The target was a bacterial DUF6883 domain-containing protein: MKLPNAEQLVVGREKIEDYLLNPTHRYGASKAHCFGQFGFRAEHWELLAQSLREHGQLHEVTKVKQSVFGPRYEVDGTLPAPDGRTPRVRTVWQHDRGQQLAPRLVTAYPLEEVEP

The starting binder was a nanobody (VHH): QVQLVESGGGPVEAGGSLRLSCAASGRDFDRLIMAWFRQAPGKEREFLSVLYASDGYISIADSVKGRFTMSRDPAKITVYLQMNGLKPEDTAVYYCAAYDYDDDGDSDYGEDSGDWGQGTQVTVSS

Predicted structure:
């Protein structure tokens, strides 16, 4: 099964700039390090945002978790990177309760060890 | 454990406004997901809004969008629910809840895994 309303998936600028590509974020710094090693850069946040949206559109849902905030979806698959690698990445999406909008990105991370 | 104290409820005339507050203590605010729910007598608990402190994301349920807004005080571990244009059907006990942010998205965020306040009564008269 695919994400619901996958054509309209939401990846927020602040999620990219302030978290996934922010090397000083208390909880996201390790993710920023990993995506940075693949060639993603905060000054070109749109590239990672688009790559993550496409990841959610192309790959199937591997897990669904219910929550008080609505269902959360895990999507596993390859993410082409600027440095030419295609790491396997998990994207996690939240379909906010009480809304009819498409899911929004919660987080993303590689499934395998990152090599320099 | 996060300790939550709601305030700001009470009686109000239809069309009026109230601002609910939820003060959190005991944990790092940057790790918190804070949310507002309500429960009217004989009904199931209704989700209203959520704030993710880690990135500032706020979501408001469509049923109250345009009338209710959620915010935080950047200097305090406090979130607010501003309620405008109140109607008798908004009468309920309003609850604040807090959850720890899950960096890998692996938490289940069930009712039993969150910290909940005692609730504050809002009563809207016609």
């Amino acid at each position: 099964m695919k994400l619901p309303n996958a054509e309209q998936l939401v990846v927020g600028r602040e999620k990219i700039e302030d978290y996934l590509l922010n090397p000083t974020h208390r909880y996201g710094a390790s993710k920023a390090h990993c995506f940075g090693q693949f060639g993603f850069r905060a000054e070109h946040w749109e590239l990672l945002a688009q790559s993550l949206r496409e990841h959610g559109q192309l790959h199937e849902v591997t897990k669904v978790k219910q929550s008080v905030f609505g269902p959360r979806y895990e999507v596993d698959g390859t993410l082409p990177a600027p440095d030419g690698r295609t790491p396997r990445v998990r994207t996690v999406w939240q379909h906010d309760r009480g809304q009819q909008l498409a899911p929004r990105l919660v987080t993303a991370y590689p499934l395998e060890e990152v090599e320099p | 454990q996060v300790q939550l104290v709601e305030s700001g409820g009470g009686p109000v005339e239809a069309g009026g406004s109230l601002r609910l507050s939820c003060a959190a203590s005991g944990r790092d605010f940057d790790r918190l997901i804070m949310a507002w729910f309500r429960q009217a007598p004989g009904k199931e608990r209704e989700f209203l809004s959520v704030l993710y402190a880690s990135d500032g994301y706020i979501s408001i349920a469509d049923s109250v969008k345009g009338r209710f807004t959620m915010s935080r005080d950047p200097a305090k571990i406090t979130v607010y629910l501003q309620m405008n244009g109140l109607k008798p059907e908004d009468t309920a006990v309003y609850y604040c809840a807090a959850y720890d942010y899950d960096d890998d998205g692996d938490s289940d965020y069930g009712e039993d895994s969150g910290d909940w306040g005692q609730g504050t009564q809002v009563t809207v008269s016609s």

Residues are numbered sequentially along each chain, not by an antibody scheme. All structures and binding outcomes here came from computational prediction, and none was measured experimentally.

The site on the target combined a hydrophobic loop (V68 and F69), basic residues (including K15, K31, K65, R72 and R104), several tyrosines and the acids E74 and D96. The starting nanobody gathered F37, F47, V50, Y99 and its own Y109 around the hydrophobic loop. Its CDR1 met target R26 and Y27, CDR2 faced K15 and R104, and CDR3 reached from Y19 to K65.

## Round 1: Y101E

Binder Y101, in CDR3, lay against target Y19 and hydrogen-bonded to it. Replacing it with glutamate left predicted binding about the same, and the starting design was kept. E101 only grazed target K15 and V106, which suggested that the tyrosine's contacts were dispensable.

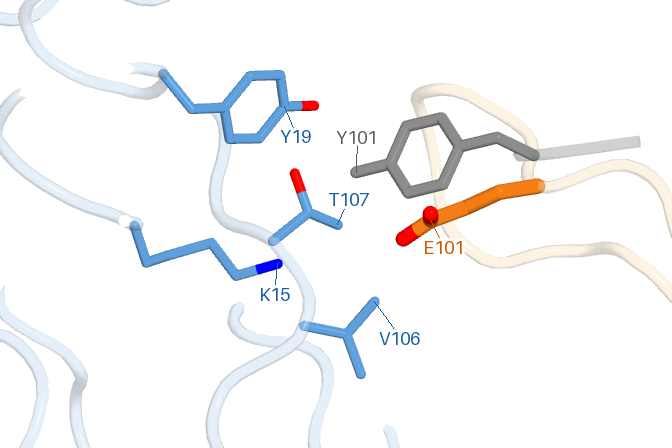
Y101E near target K15, Y19 and V106, with the old side chain in gray, the new one in orange and target residues in blue. Here and below, any dashes link polar atoms that lie close in one sampled model; a bond that most other predictions lack is treated as absent in the text.

## Round 2: G105D

Aspartate replaced G105, a CDR3 residue that brushed target K65, R72, E74 and V92. The result was a predicted loss, and the mutation was dropped. D105 made only faint contact with target K65, while binder Y52 and Y57 lost their hydrogen bonds to target R104. Repulsion from the target's nearby E74 may have disfavored the new carboxylate.

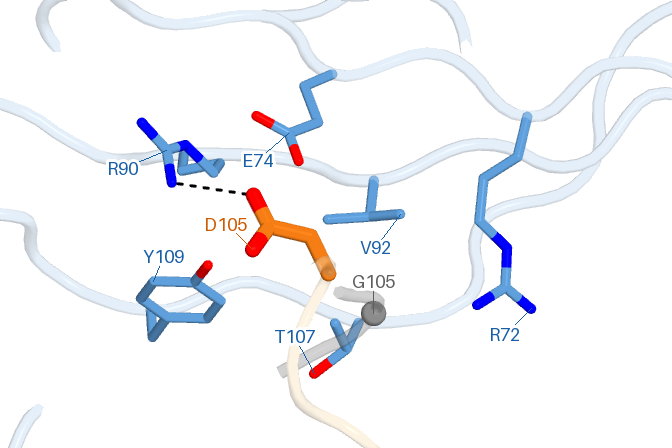
G105D with target R72, E74 and V92.

## Round 3: Y52E

In CDR2, Y52 rested against target R104 and shared a hydrogen bond with it. Glutamate at this position was predicted to strengthen binding, and the variant became the best design so far. E52 formed salt bridges with target K15, R72 and R104, and binder D30 gained one with target R26. A carboxylate probably complemented this cluster of positive charges better than a neutral ring had.

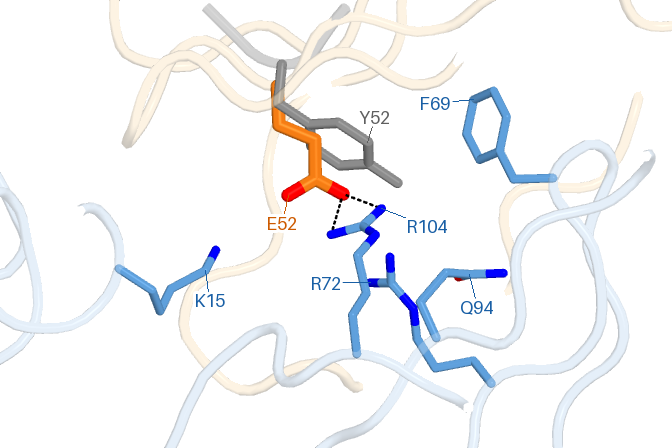
Y52E among target K15, R72 and R104.

## Round 4: G105N

With E52 in place, binder G105 lightly touched target R72, E74, V92 and T107. Mutating it to asparagine gave a better predicted binder, which was carried forward.

N105 hydrogen-bonded to target E74, packed against V92 and made a backbone hydrogen bond with K65, although binder E52 lost its bridge to target K15. Asparagine is about the size of aspartate, but its neutral amide can donate a hydrogen bond to an acid, which likely explained their opposite outcomes.

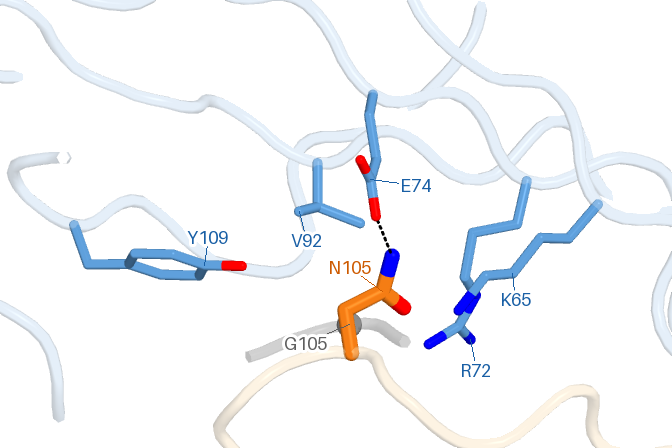
G105N with target K65, E74 and V92.

## Round 5: Y57E and Y101E

Two binder tyrosines became glutamates. Y57 in CDR2 had leaned on target R104, while Y101 in CDR3 had hydrogen-bonded to target Y19 and touched Y27. Together the mutations brought a predicted gain, and both joined the best design so far.

E57 formed a salt bridge with target K15, and E101 kept the contact with target Y27. The new bridge was a plausible cause, since Y101E alone had changed little. That test had used a different background, however, so neither mutation could be credited separately.

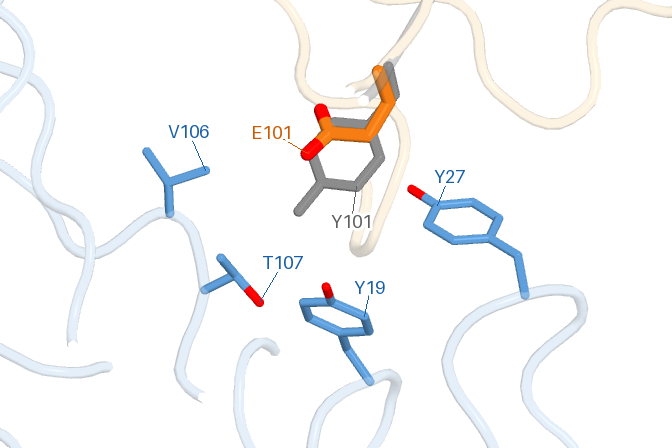
Y101E beside target Y19, Y27 and V106.

## Round 6: A53Y

A53 in CDR2, which made a backbone hydrogen bond with target R26, was enlarged to tyrosine. The variant was a far poorer predicted binder and was discarded. Y53 found no lasting contact, and its binder neighbors S54 and D55 lost hydrogen bonds to target Y27 and K15, respectively. The bulky ring may have disturbed the seating of the loop.

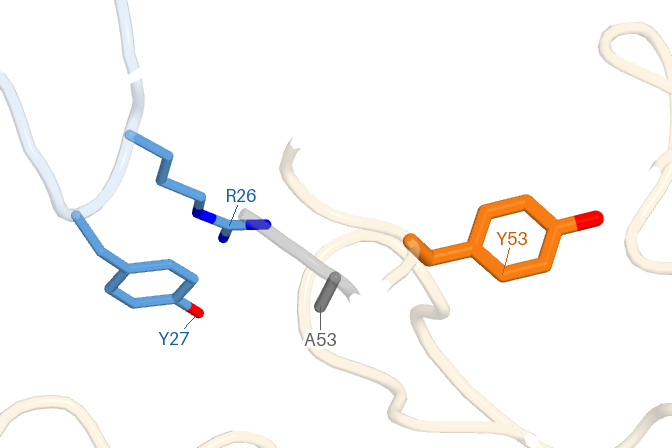
A53Y near target R26 and Y27.

## Round 7: Y99F

CDR3 residue Y99 sat against target V68 and F69. Removing its hydroxyl made no appreciable difference to predicted binding, so tyrosine stayed. F99 touched the same two residues, implying that the ring did the useful work.

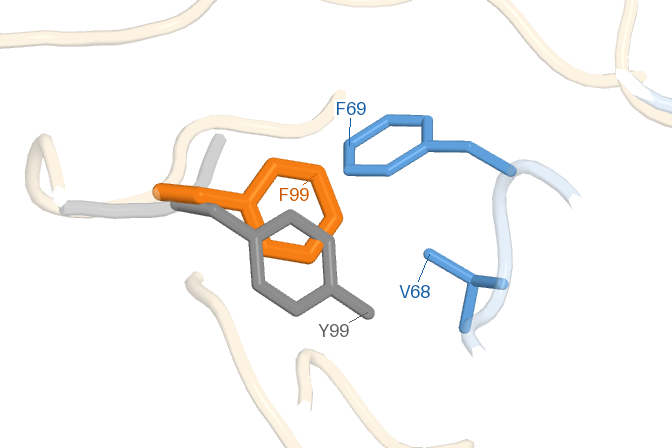
Y99F with target V68 and F69.

## Round 8: Y99F and N105D

Y99F, at the target's hydrophobic loop, was combined with N105D in the same CDR. The asparagine had contacted target K65, E74 and V92. The pair was predicted to weaken binding and was not retained.

F99 preserved its packing. D105 kept the backbone hydrogen bond with target K65 but lost the contacts with E74 and V92. Because Y99F alone had been neutral on this design, the loss pointed to N105D, probably because an acid had replaced a hydrogen-bond donor facing another acid.

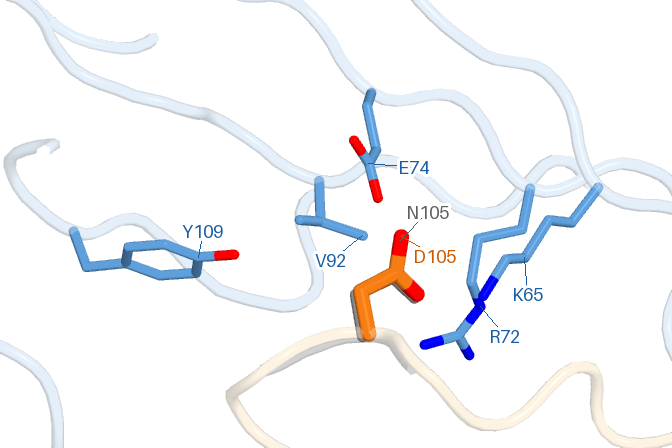
N105D with target K65, E74 and V92.

## Round 9: I33T

I33 in CDR1 now only skimmed target F69. With the smaller, more polar threonine there, predicted binding held level, and the mutation was not adopted. T33 touched F69 just as lightly, so the position appeared peripheral to the hydrophobic contact.

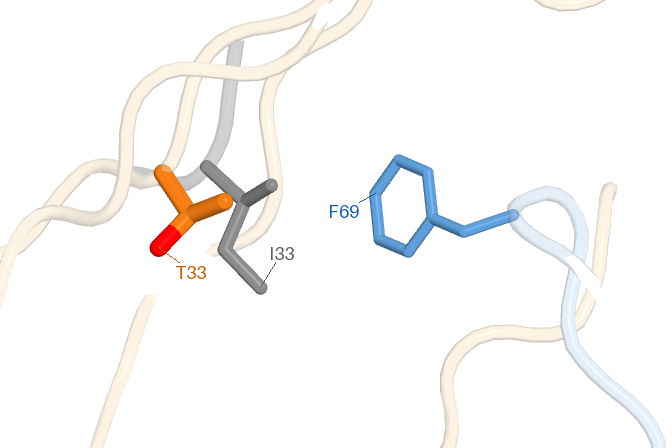
I33T next to target F69.

## Round 10: S107Q

Glutamine replaced CDR3 residue S107, which had a backbone hydrogen bond with target K65. There was neither a predicted gain nor a loss, and serine remained. Q107 gave up the bond and merely brushed K65, suggesting that this link contributed little.

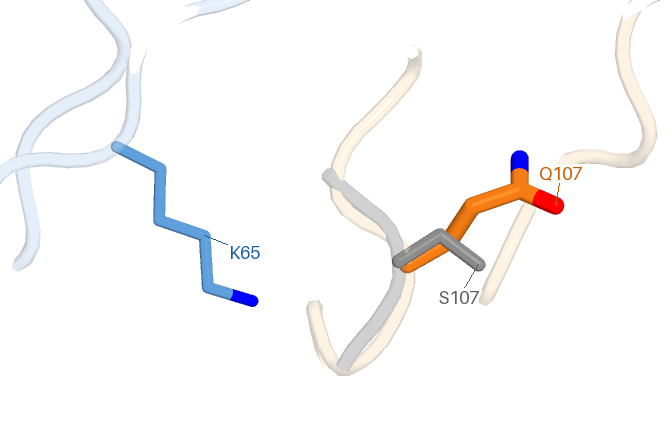
S107Q next to target K65.

## Round 11: D106V

The adjacent binder residue, D106, also made a backbone hydrogen bond with target K65. Its mutation to valine caused a large predicted loss and was rejected. The variant could not be placed on the target with confidence, so no contacts could explain the result. One possibility was that a branched, nonpolar side chain disfavored the shape of this stretch of CDR3.

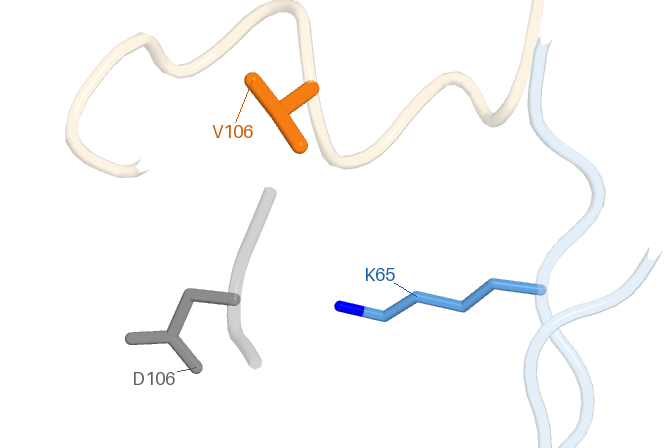
D106V near target K65, with the variant laid onto the earlier design's pose.

## Round 12: S107Q and S113D

Two CDR3 serines were mutated: S107, with its backbone bond to target K65, and S113, which had no stable target contact. Predicted binding was essentially unchanged, and neither mutation was kept. Q107 retained the backbone bond this time, while D113 found no partner, so its added charge apparently went unused.

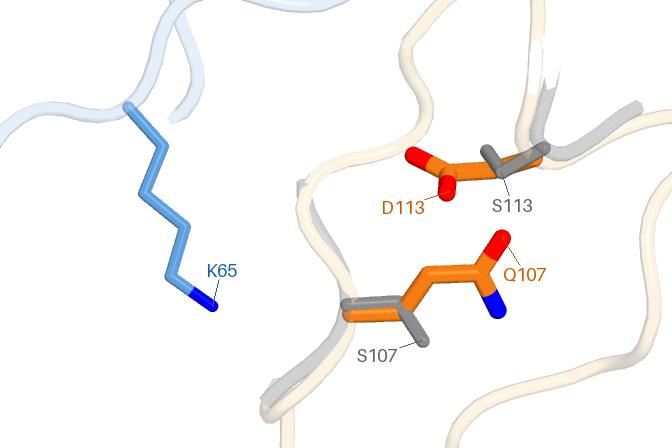
S107Q and S113D, shown with target K65.

## Round 13: D28A and Y99F

Alanine replaced D28 in CDR1, which no longer had a regular partner on the target, and phenylalanine again replaced binder Y99 against target V68 and F69. The variant was a comparable predicted binder, and the best design so far stood. A28 was likewise unengaged and F99 maintained the packing, so probably nothing important had been removed.

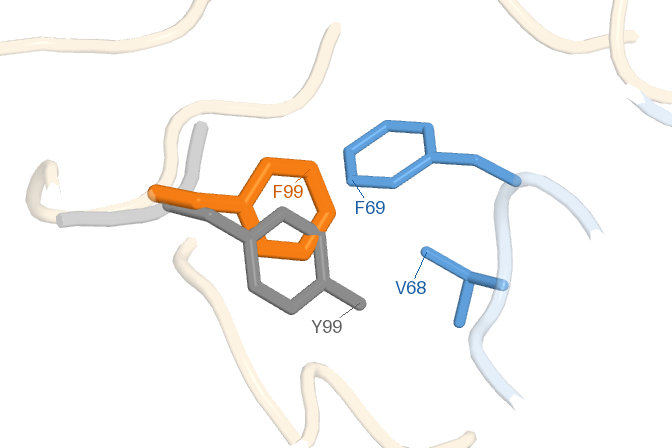
Y99F beside target V68 and F69.

## Round 14: E57W

E57 in CDR2, salt-bridged to target K15, was exchanged for tryptophan. This made a poorer predicted binder, so glutamate was retained. W57 lay against target V10 and R104, but the bridge was gone, as were contacts from binder F47, S59 and D62 to target D96, Q99 and G98. The new packing seemingly did not repay those losses, even with contacts gained by binder E52 and S54.

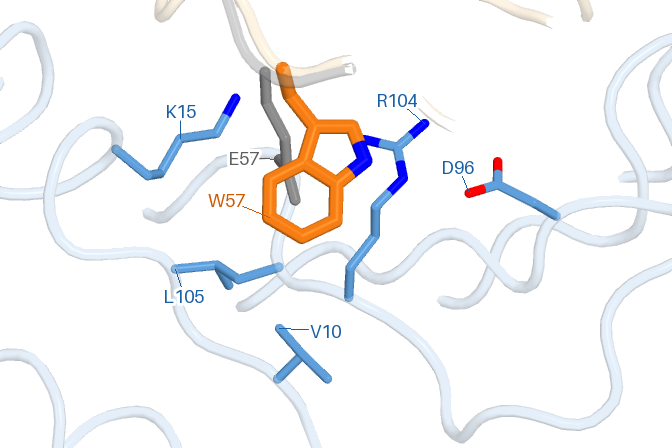
E57W among target V10, K15 and R104.

## Round 15: Y99K

Lysine replaced binder Y99, whose ring lay on target V68 and F69. The mutation was predicted to weaken binding greatly and was discarded. The nanobody shifted on the target, and its F47 and V50 lost contact with F69. K99 touched target S67 and F69 but came close to the positive R72. Loss of the ring and charge repulsion probably both contributed.

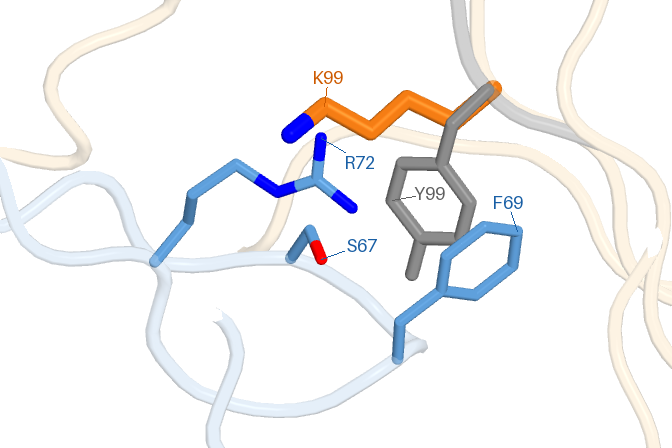
Y99K with target S67, F69 and R72, the old binder laid onto the new pose.

## The final design

The best design overall came from round 5 and carried Y52E, Y57E, Y101E and G105N. It was a far better predicted binder than the starting nanobody, with a confidently modelled interface.

Its sequence was: QVQLVESGGGPVEAGGSLRLSCAASGRDFDRLIMAWFRQAPGKEREFLSVLEASDGEISIADSVKGRFTMSRDPAKITVYLQMNGLKPEDTAVYYCAAYDEDDDNDSDYGEDSGDWGQGTQVTVSS

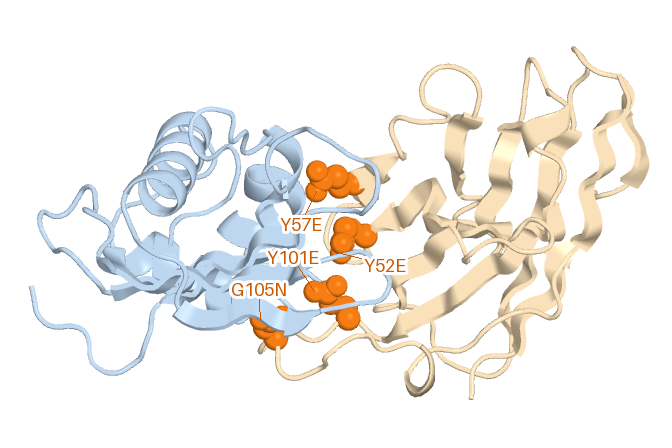
The whole final complex, with the target in pale blue, the binder in pale orange and side chains that differ from the start as orange spheres.

The predictions favored a binder that enclosed target V68 and F69 with nonpolar and aromatic side chains, here F37, F47, V50, Y99 and Y109. Either tyrosine or phenylalanine served at binder position 99. They also favored an acidic CDR2 facing target K15 and R104, most clearly through E52, with D55 and E57 bridging to K15. In CDR3 they preferred asparagine at 105, a neutral hydrogen-bond donor for target E74, and the original aspartate at 106. Binder positions 28, 33, 101, 107 and 113 tolerated the substitutions tried.

The binder changes to avoid, by these predictions, were a bulky ring at 53, tryptophan at 57, valine at 106, and charges placed near like charges on the target: lysine at 99 and aspartate at 105.